Target, a helix-turn-helix domain protein from an unclassified Pelotomaculum: MPERAILKKHREKLGLTQQQVADIASINIRQYQRFESGERRISGTSFRIGAAIADILELDVHELVYNHTVEAYLKEKKEMERLKNQSEEE

Starting binder, a nanobody (VHH): QVQLVESGGGLVRPGGSLRLSCAASGSLSNTLLMGWYRQAPGKQRELVARIFYNDIINYADSVKGRFTISRDNAKNAVYLQMNSLKPEDTAVYYCNALYYEDGVAKYWGQGTQVTVSS

Modelled complex:
Amino acid sequence: MPERAILKKHREKLGLTQQQVADIASINIRQYQRFESGERRISGTSFRIGAAIADILELDVHELVYNHTVEAYLKEKKEMERLKNQSEEE
Amino acid sequence: QVQLVESGGGLVRPGGSLRLSCAASGSLSNTLLMGWYRQAPGKQRELVARIFYNDIINYADSVKGRFTISRDNAKNAVYLQMNSLKPEDTAVYYCNALYYEDGVAKYWGQGTQVTVSS
Repeated sequence: MPERAILKKHREKLGLTQQQVADIASINIRQYQRFESGERRISGTSFRIGAAIADILELDVHELVYNHTVEAYLKEKKEMERLKNQSEEE
Repeated sequence: QVQLVESGGGLVRPGGSLRLSCAASGSLSNTLLMGWYRQAPGKQRELVARIFYNDIINYADSVKGRFTISRDNAKNAVYLQMNSLKPEDTAVYYCNALYYEDGVAKYWGQGTQVTVSS
């Protein structure tokens, strides 16, 4: 699923308008619409704006940026957490 | 460092009401959002309600018309009024807050149990 479709799907599921997302993220609605049209990628904007949009739409930034399946990302996240716990000194 | 403390959970019969409170140790004027999530056994954590800094409110479809989120900035608190409770509302309810201050800081409370017993 392309990023633009993921953004739209999540926004509509949450019952938010494009204007509401833009207002919360403190960007112009035309700037937001470029993400949902595919003219701009989240990875091509400032990290602050990208992280805000991801949080508003309840998306994980890693899932959004890498354009991977949810399963692939969750598997890698779980592995990273497992390795972090193993590296803890006692 | 911000701490969030939930209160007001408990056992209630179907059709009953509960009011959850979330007290923040820091000012709410610096938040992007505050909200309530819930997690039932064997399920993923899900959004219940969120209130943004500009008073936009976002509810899960399953709670619209039954739950009301509100904020009191003077008390640094967010509330969730839960009416017409159903057994499927049984879950641990978590408060969260996102702060924008030299980056993004996300905080979670420890949760409060809500049990709706049929």

The site on the target comprises helical residues L14, Q20, D23, I24, A51, A52, D55 and I56, with loop residues L16, S26 and E58. It combines hydrophobic side chains with acidic ones, and the nanobody meets it with its three CDR loops and part of its framework. Residues are numbered sequentially along each chain, not by an antibody scheme. All structures and binding effects here are model predictions, and experiments might show otherwise.

## Variant 1: R50N

The binder's R50, in CDR2, forms a salt bridge with target E58, hydrogen-bonds to the backbone of target D55 and I56, and rests against target I56 and E58. With R50N, predicted affinity decreases sharply. No reliable binding geometry emerges, probably because asparagine has neither arginine's reach nor its charge.

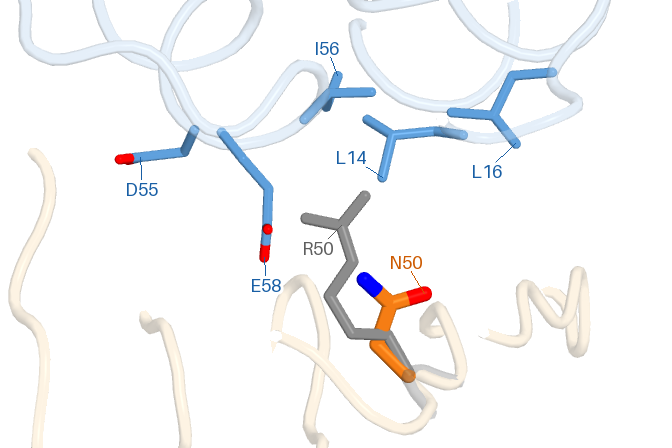
R50N near target D55, I56 and E58, with the old side chain gray, the new one orange and target residues blue. The close-ups each come from a single predicted structure, whose polar contacts are dashed; the description keeps to bonds found in a majority of the models.

## Variant 2: Y100F and K106R

In CDR3, Y100 lies against target A52 and K106 pairs with target D55. Together, Y100F and K106R are expected to hurt. The binder's placement becomes uncertain, so the lost hydroxyl and the reshaped cation cannot be judged separately.

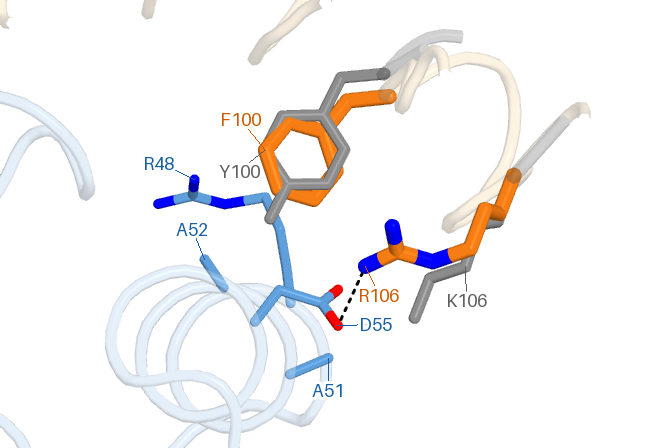
Y100F and K106R with target R48, A51, A52 and D55.

## Variant 3: R50S and L98R

R50S replaces the arginine that pairs with target E58, while L98R changes a CDR3 leucine touching target D55. The variant ranks far worse and has no well-defined pose. An arginine near D55 apparently cannot compensate for one removed from position 50.

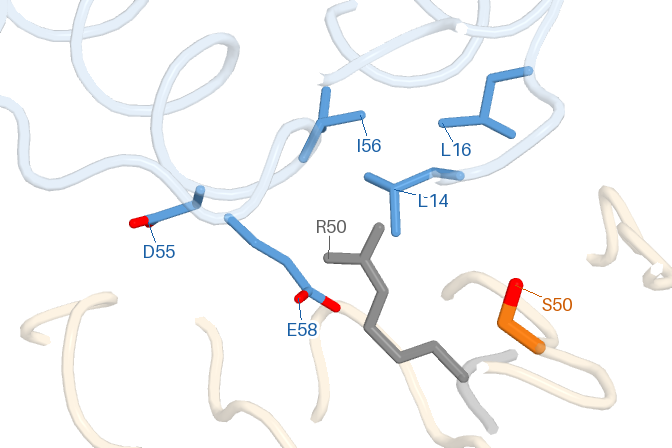
R50S beside target D55, I56 and E58.

## Variant 4: Y53D and I56S

Both replacements fall in CDR2. Y53 covers target I24 and hydrogen-bonds to target S26 and the backbone of D23 and I24; the binder's I56 touches target Q20 and I24. Predicted binding is greatly reduced, with no dependable pose. Small polar residues probably leave I24 poorly covered, and target D23 may repel the new aspartate.

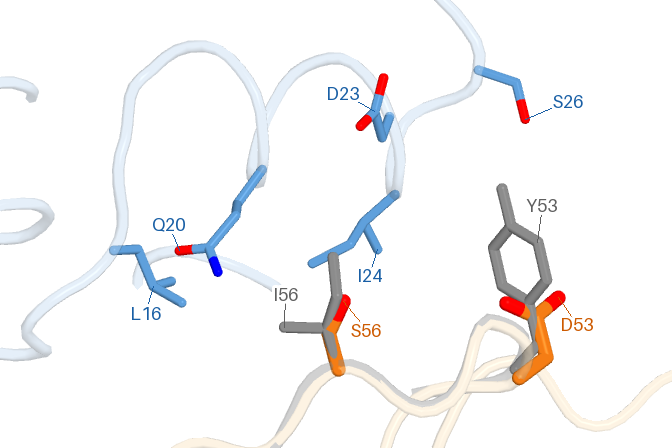
Y53D and I56S with target Q20, D23, I24 and S26.

## Variant 5: E101D

E101D shortens an acidic CDR3 residue that has no persistent contact with the target. Predicted binding is improved, making this the best design so far. D101 has no lasting contact either, so any effect is presumably indirect.

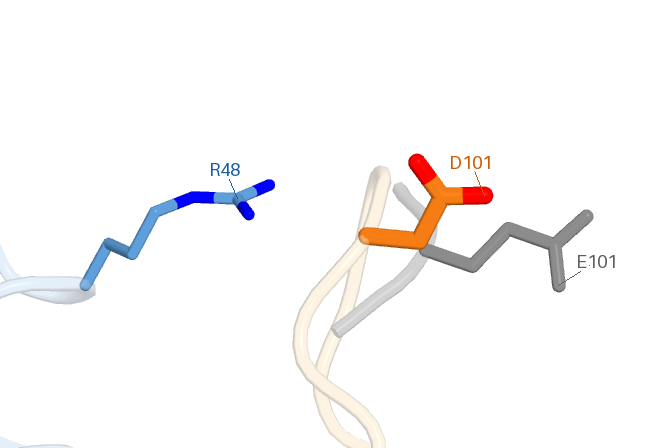
E101D and target R48.

## Variant 6: Y53F and Y100K

Y53F removes the hydroxyl from the ring on target I24. Y100K replaces a tyrosine that now touches target R48 and A52 and hydrogen-bonds to D55 and the backbone of A51 and A52. Predicted affinity decreases steeply. F53 still meets I24 but makes none of the former hydrogen bonds, and K100 bonds to target S26 instead of its old partners. Either loss could be responsible.

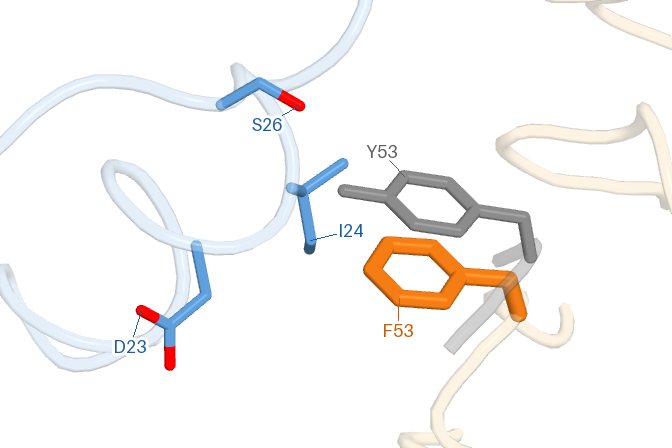
Y53F with target D23, I24 and S26.

## Variant 7: I56T and V104Y

The binder's I56 rests on target Q20 and I24, and V104, in CDR3, only grazes target D55. With I56T and V104Y the design ranks better, and both are carried forward. T56 keeps the same partners, Y104 still just brushes D55, and Y100 leaves target R48. These contacts do not account for the gain.

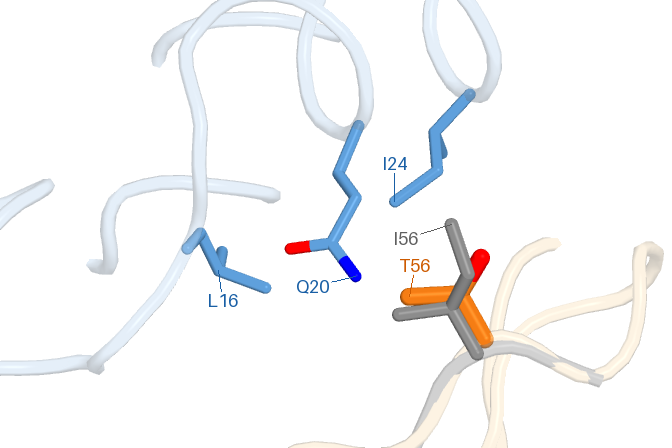
I56T with target L16, Q20 and I24.

## Variant 8: T31A and T56I

T31A alters a CDR1 residue with no stable target contact, and T56I restores isoleucine against target Q20 and I24. The pair is expected to hurt considerably, and no trustworthy pose is found. Since isoleucine served in earlier designs, suspicion falls on T31A, perhaps through loop shape, though it is not tested alone.

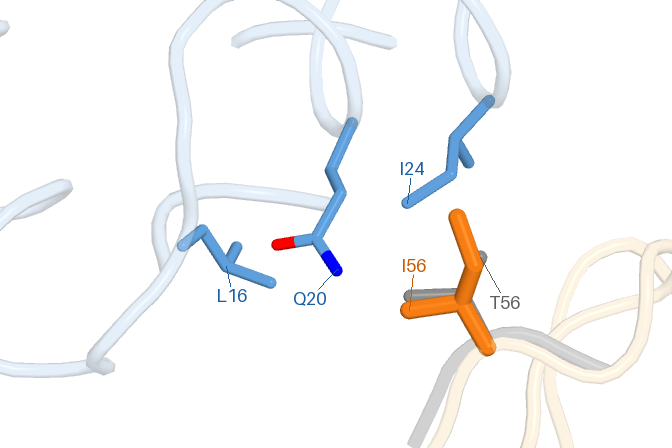
T56I near target L16, Q20 and I24.

## Variant 9: N58Y and Y100N

N58, in CDR2, touches target L16, while Y100 bonds to target D55 and the backbone of A51 and A52. With N58Y and Y100N, predicted binding is much reduced. The binder shifts: Y58 lies against target K13 and L14, N100 bonds to target D23 and S26, and Y53 loses its backbone hydrogen bonds. The new contacts seem a poor exchange for the original fit.

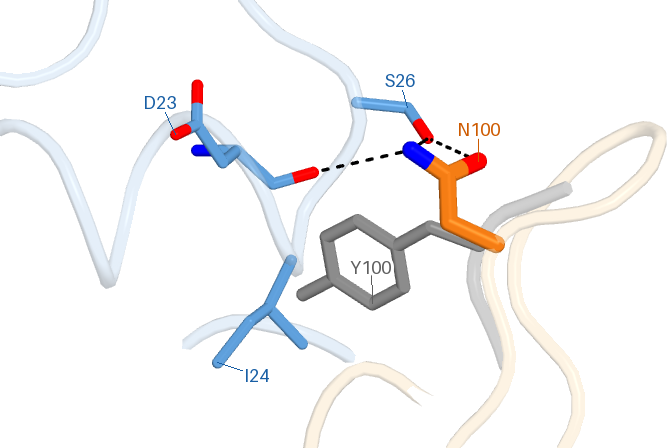
Y100N with target D23, I24 and S26.

## Variant 10: L32F and T56I

L32, in CDR1, makes only glancing contact with target I24, and T56 sits on target Q20 and I24. Combining L32F with T56I increases predicted affinity, and this becomes the best design so far. F32 reaches both target I24 and I56, plausibly covering this hydrophobic patch more fully, while the binder's I56 keeps threonine's partners. N58 gains a hydrogen bond to the target L14 backbone and Y104 one to target D55, although Y100 gives up its backbone bonds. The credit belongs to the pair.

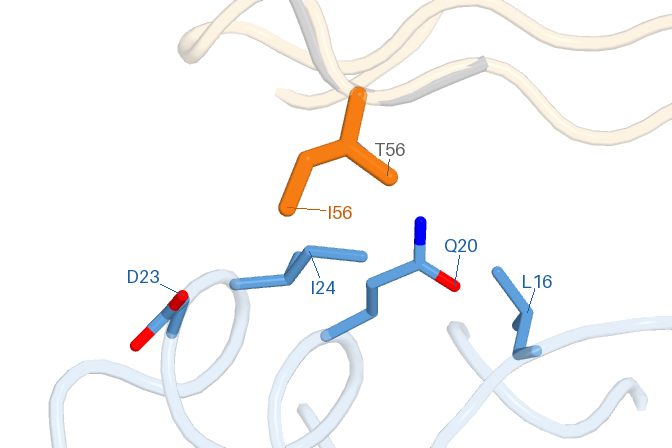
T56I with target L16, Q20, D23 and I24.

## Variant 11: N58L

N58L puts a nonpolar residue of similar size where asparagine bonds to the target L14 backbone and touches L16. It ranks far worse. Leucine keeps the L16 contact but cannot form the hydrogen bond, suggesting that packing alone is insufficient here.

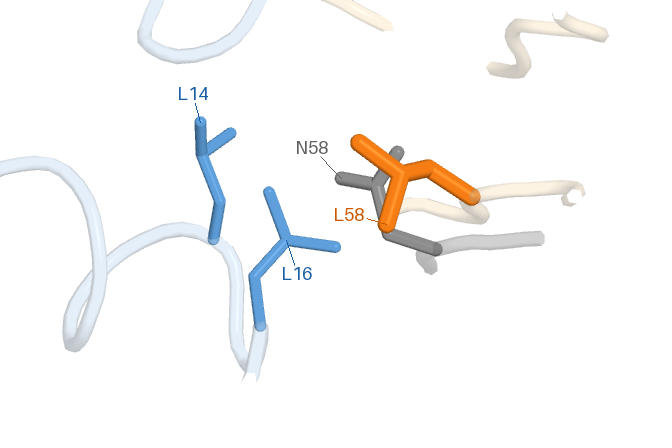
N58L beside target L14 and L16.

## Variant 12: R50Y and F52L

R50 holds target E58 and the nearby backbone, while F52, also in CDR2, lies across target I24 and I56. R50Y with F52L is expected to hurt severely. The pose is unresolved; losing the positive charge and losing the ring on the isoleucines are both plausible causes.

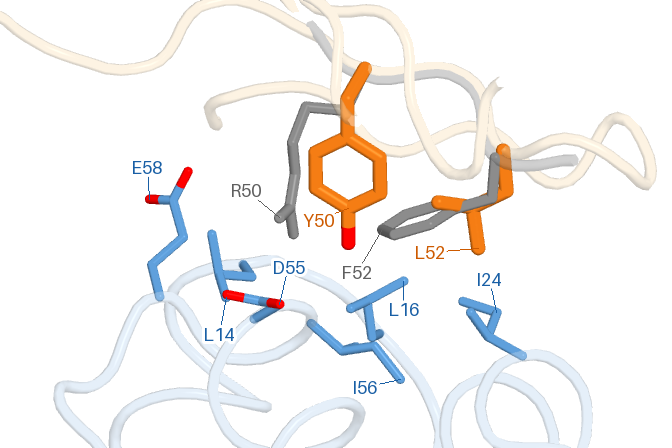
R50Y and F52L with target I24, D55, I56 and E58.

## Variant 13: R50K and F52I

R50K keeps the charge facing target E58, and F52I keeps a hydrophobic residue facing target I24 and I56. Predicted affinity decreases markedly, again without a reliable pose. Lysine may be unable to span E58 and the backbone as arginine's broad guanidinium group does, but F52I could also be responsible.

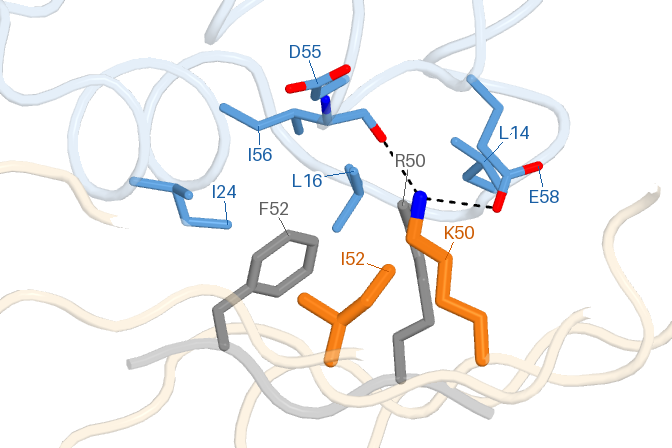
R50K and F52I with target I24, D55, I56 and E58.

## Variant 14: F32L and Y104P

F32 contacts target I24 and I56, and Y104 leans on and hydrogen-bonds to target D55. With F32L and Y104P, predicted binding is strongly reduced. L32 merely skims target I24 and D55, and P104 has no sustained contact. Both losses may matter, and proline could also distort CDR3.

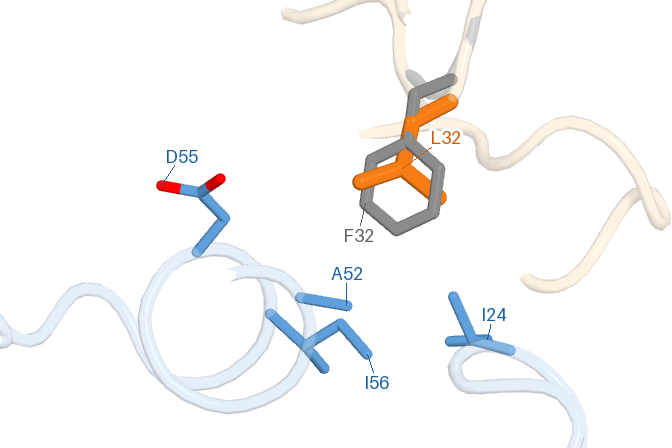
F32L with target I24, A52, D55 and I56.

## Variant 15: R50T and L98Y

R50T removes the salt bridge partner of target E58, and L98Y enlarges the residue against target D55. The variant ranks far worse, with no convincing placement. This fits the other replacements of R50 and says little about tyrosine at 98.

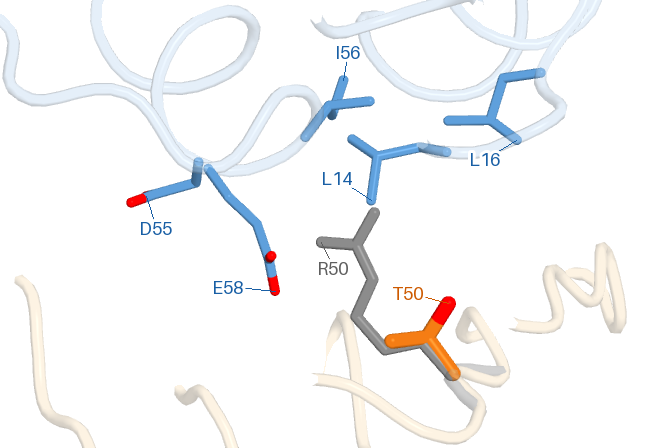
R50T near target D55, I56 and E58.

## Variant 16: F52Y

F52Y adds a hydroxyl to the ring lying on target I24 and I56. Predicted affinity decreases substantially. Yet Y52 keeps those contacts, reaches target L16 and bonds to the backbone of target I56. The contacts do not explain the result, though burying a polar group among hydrophobic residues may cost more than the bond repays.

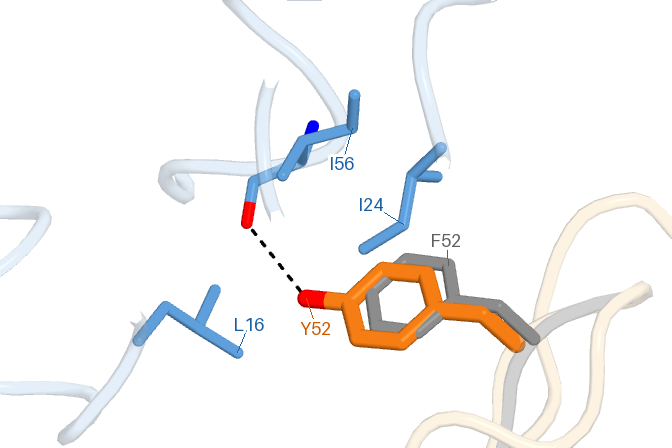
F52Y with target L16, I24 and I56.

## Variant 17: L98D

L98D changes the leucine resting on target D55 to aspartate. It is expected to hurt badly. The negative charges sit close together and probably repel; the hydrogen bonds from Y104 to target D55 and from N58 to target L14 also disappear, although Y100 gains contact with target A51.

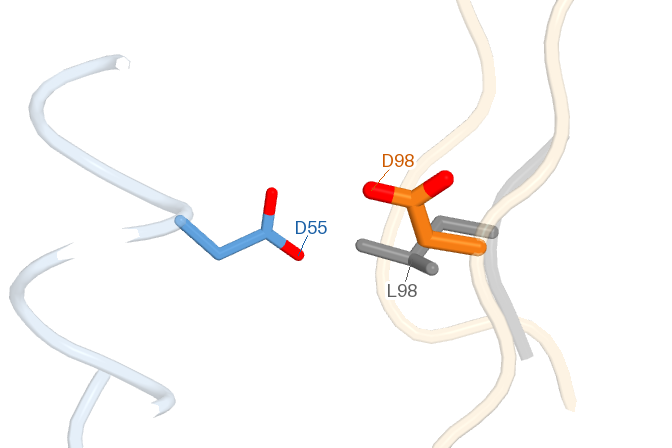
L98D and target D55.

## Variant 18: N58D

N58D swaps the amide that bonds to the target L14 backbone for a carboxylate. Predicted binding is reduced by a wide margin. D58 still touches target L16 but loses the hydrogen bond, as leucine does, which suggests that this position needs asparagine's donor group.

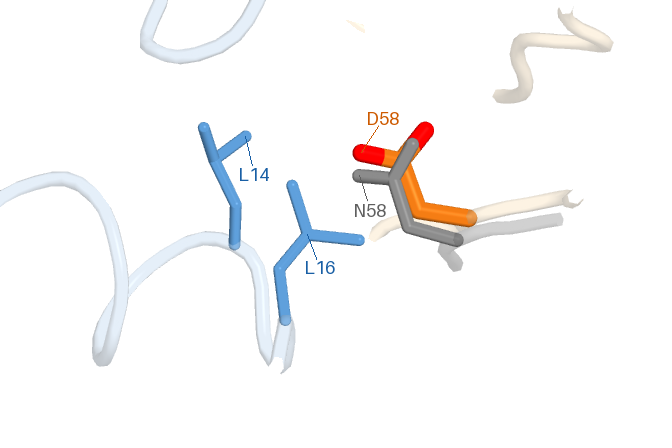
N58D beside target L14 and L16.

## What the predictions favor

The best design overall is variant 10: QVQLVESGGGLVRPGGSLRLSCAASGSLSNTFLMGWYRQAPGKQRELVARIFYNDIINYADSVKGRFTISRDNAKNAVYLQMNSLKPEDTAVYYCNALYYDDGYAKYWGQGTQVTVSS

It differs from the start by L32F, E101D and V104Y, ranks far better, and has a confidently modelled interface.

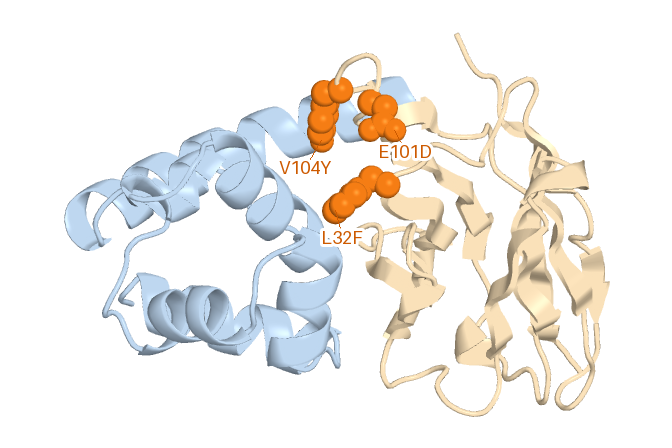
The final complex, with the target pale blue, the binder pale orange and side chains that differ from the start as orange spheres.

The predictions favor arginine at binder position 50, bridging target E58 and the backbone of D55 and I56, with framework Y37 also bonding to E58. Over the target's I24 and I56 they favor phenylalanines at 32 and 52, flanked by isoleucine or threonine at 56. Tyrosine at 53 and asparagine at 58 supply hydrogen bonds to the target backbone. Around target D55, the preferred arrangement is leucine at 98 with hydrogen-bonding tyrosines at 100 and 104, although the tyrosines and F32 are tested only in paired replacements.

The changes to avoid are replacing R50, placing an acid beside target D55, adding a hydroxyl at 52 and giving up the amide at 58. For this target, extra contacts alone do not ensure better predicted binding: the favored designs cover its hydrophobic patch with nonpolar side chains and offer hydrogen-bond donors to its acids and backbone.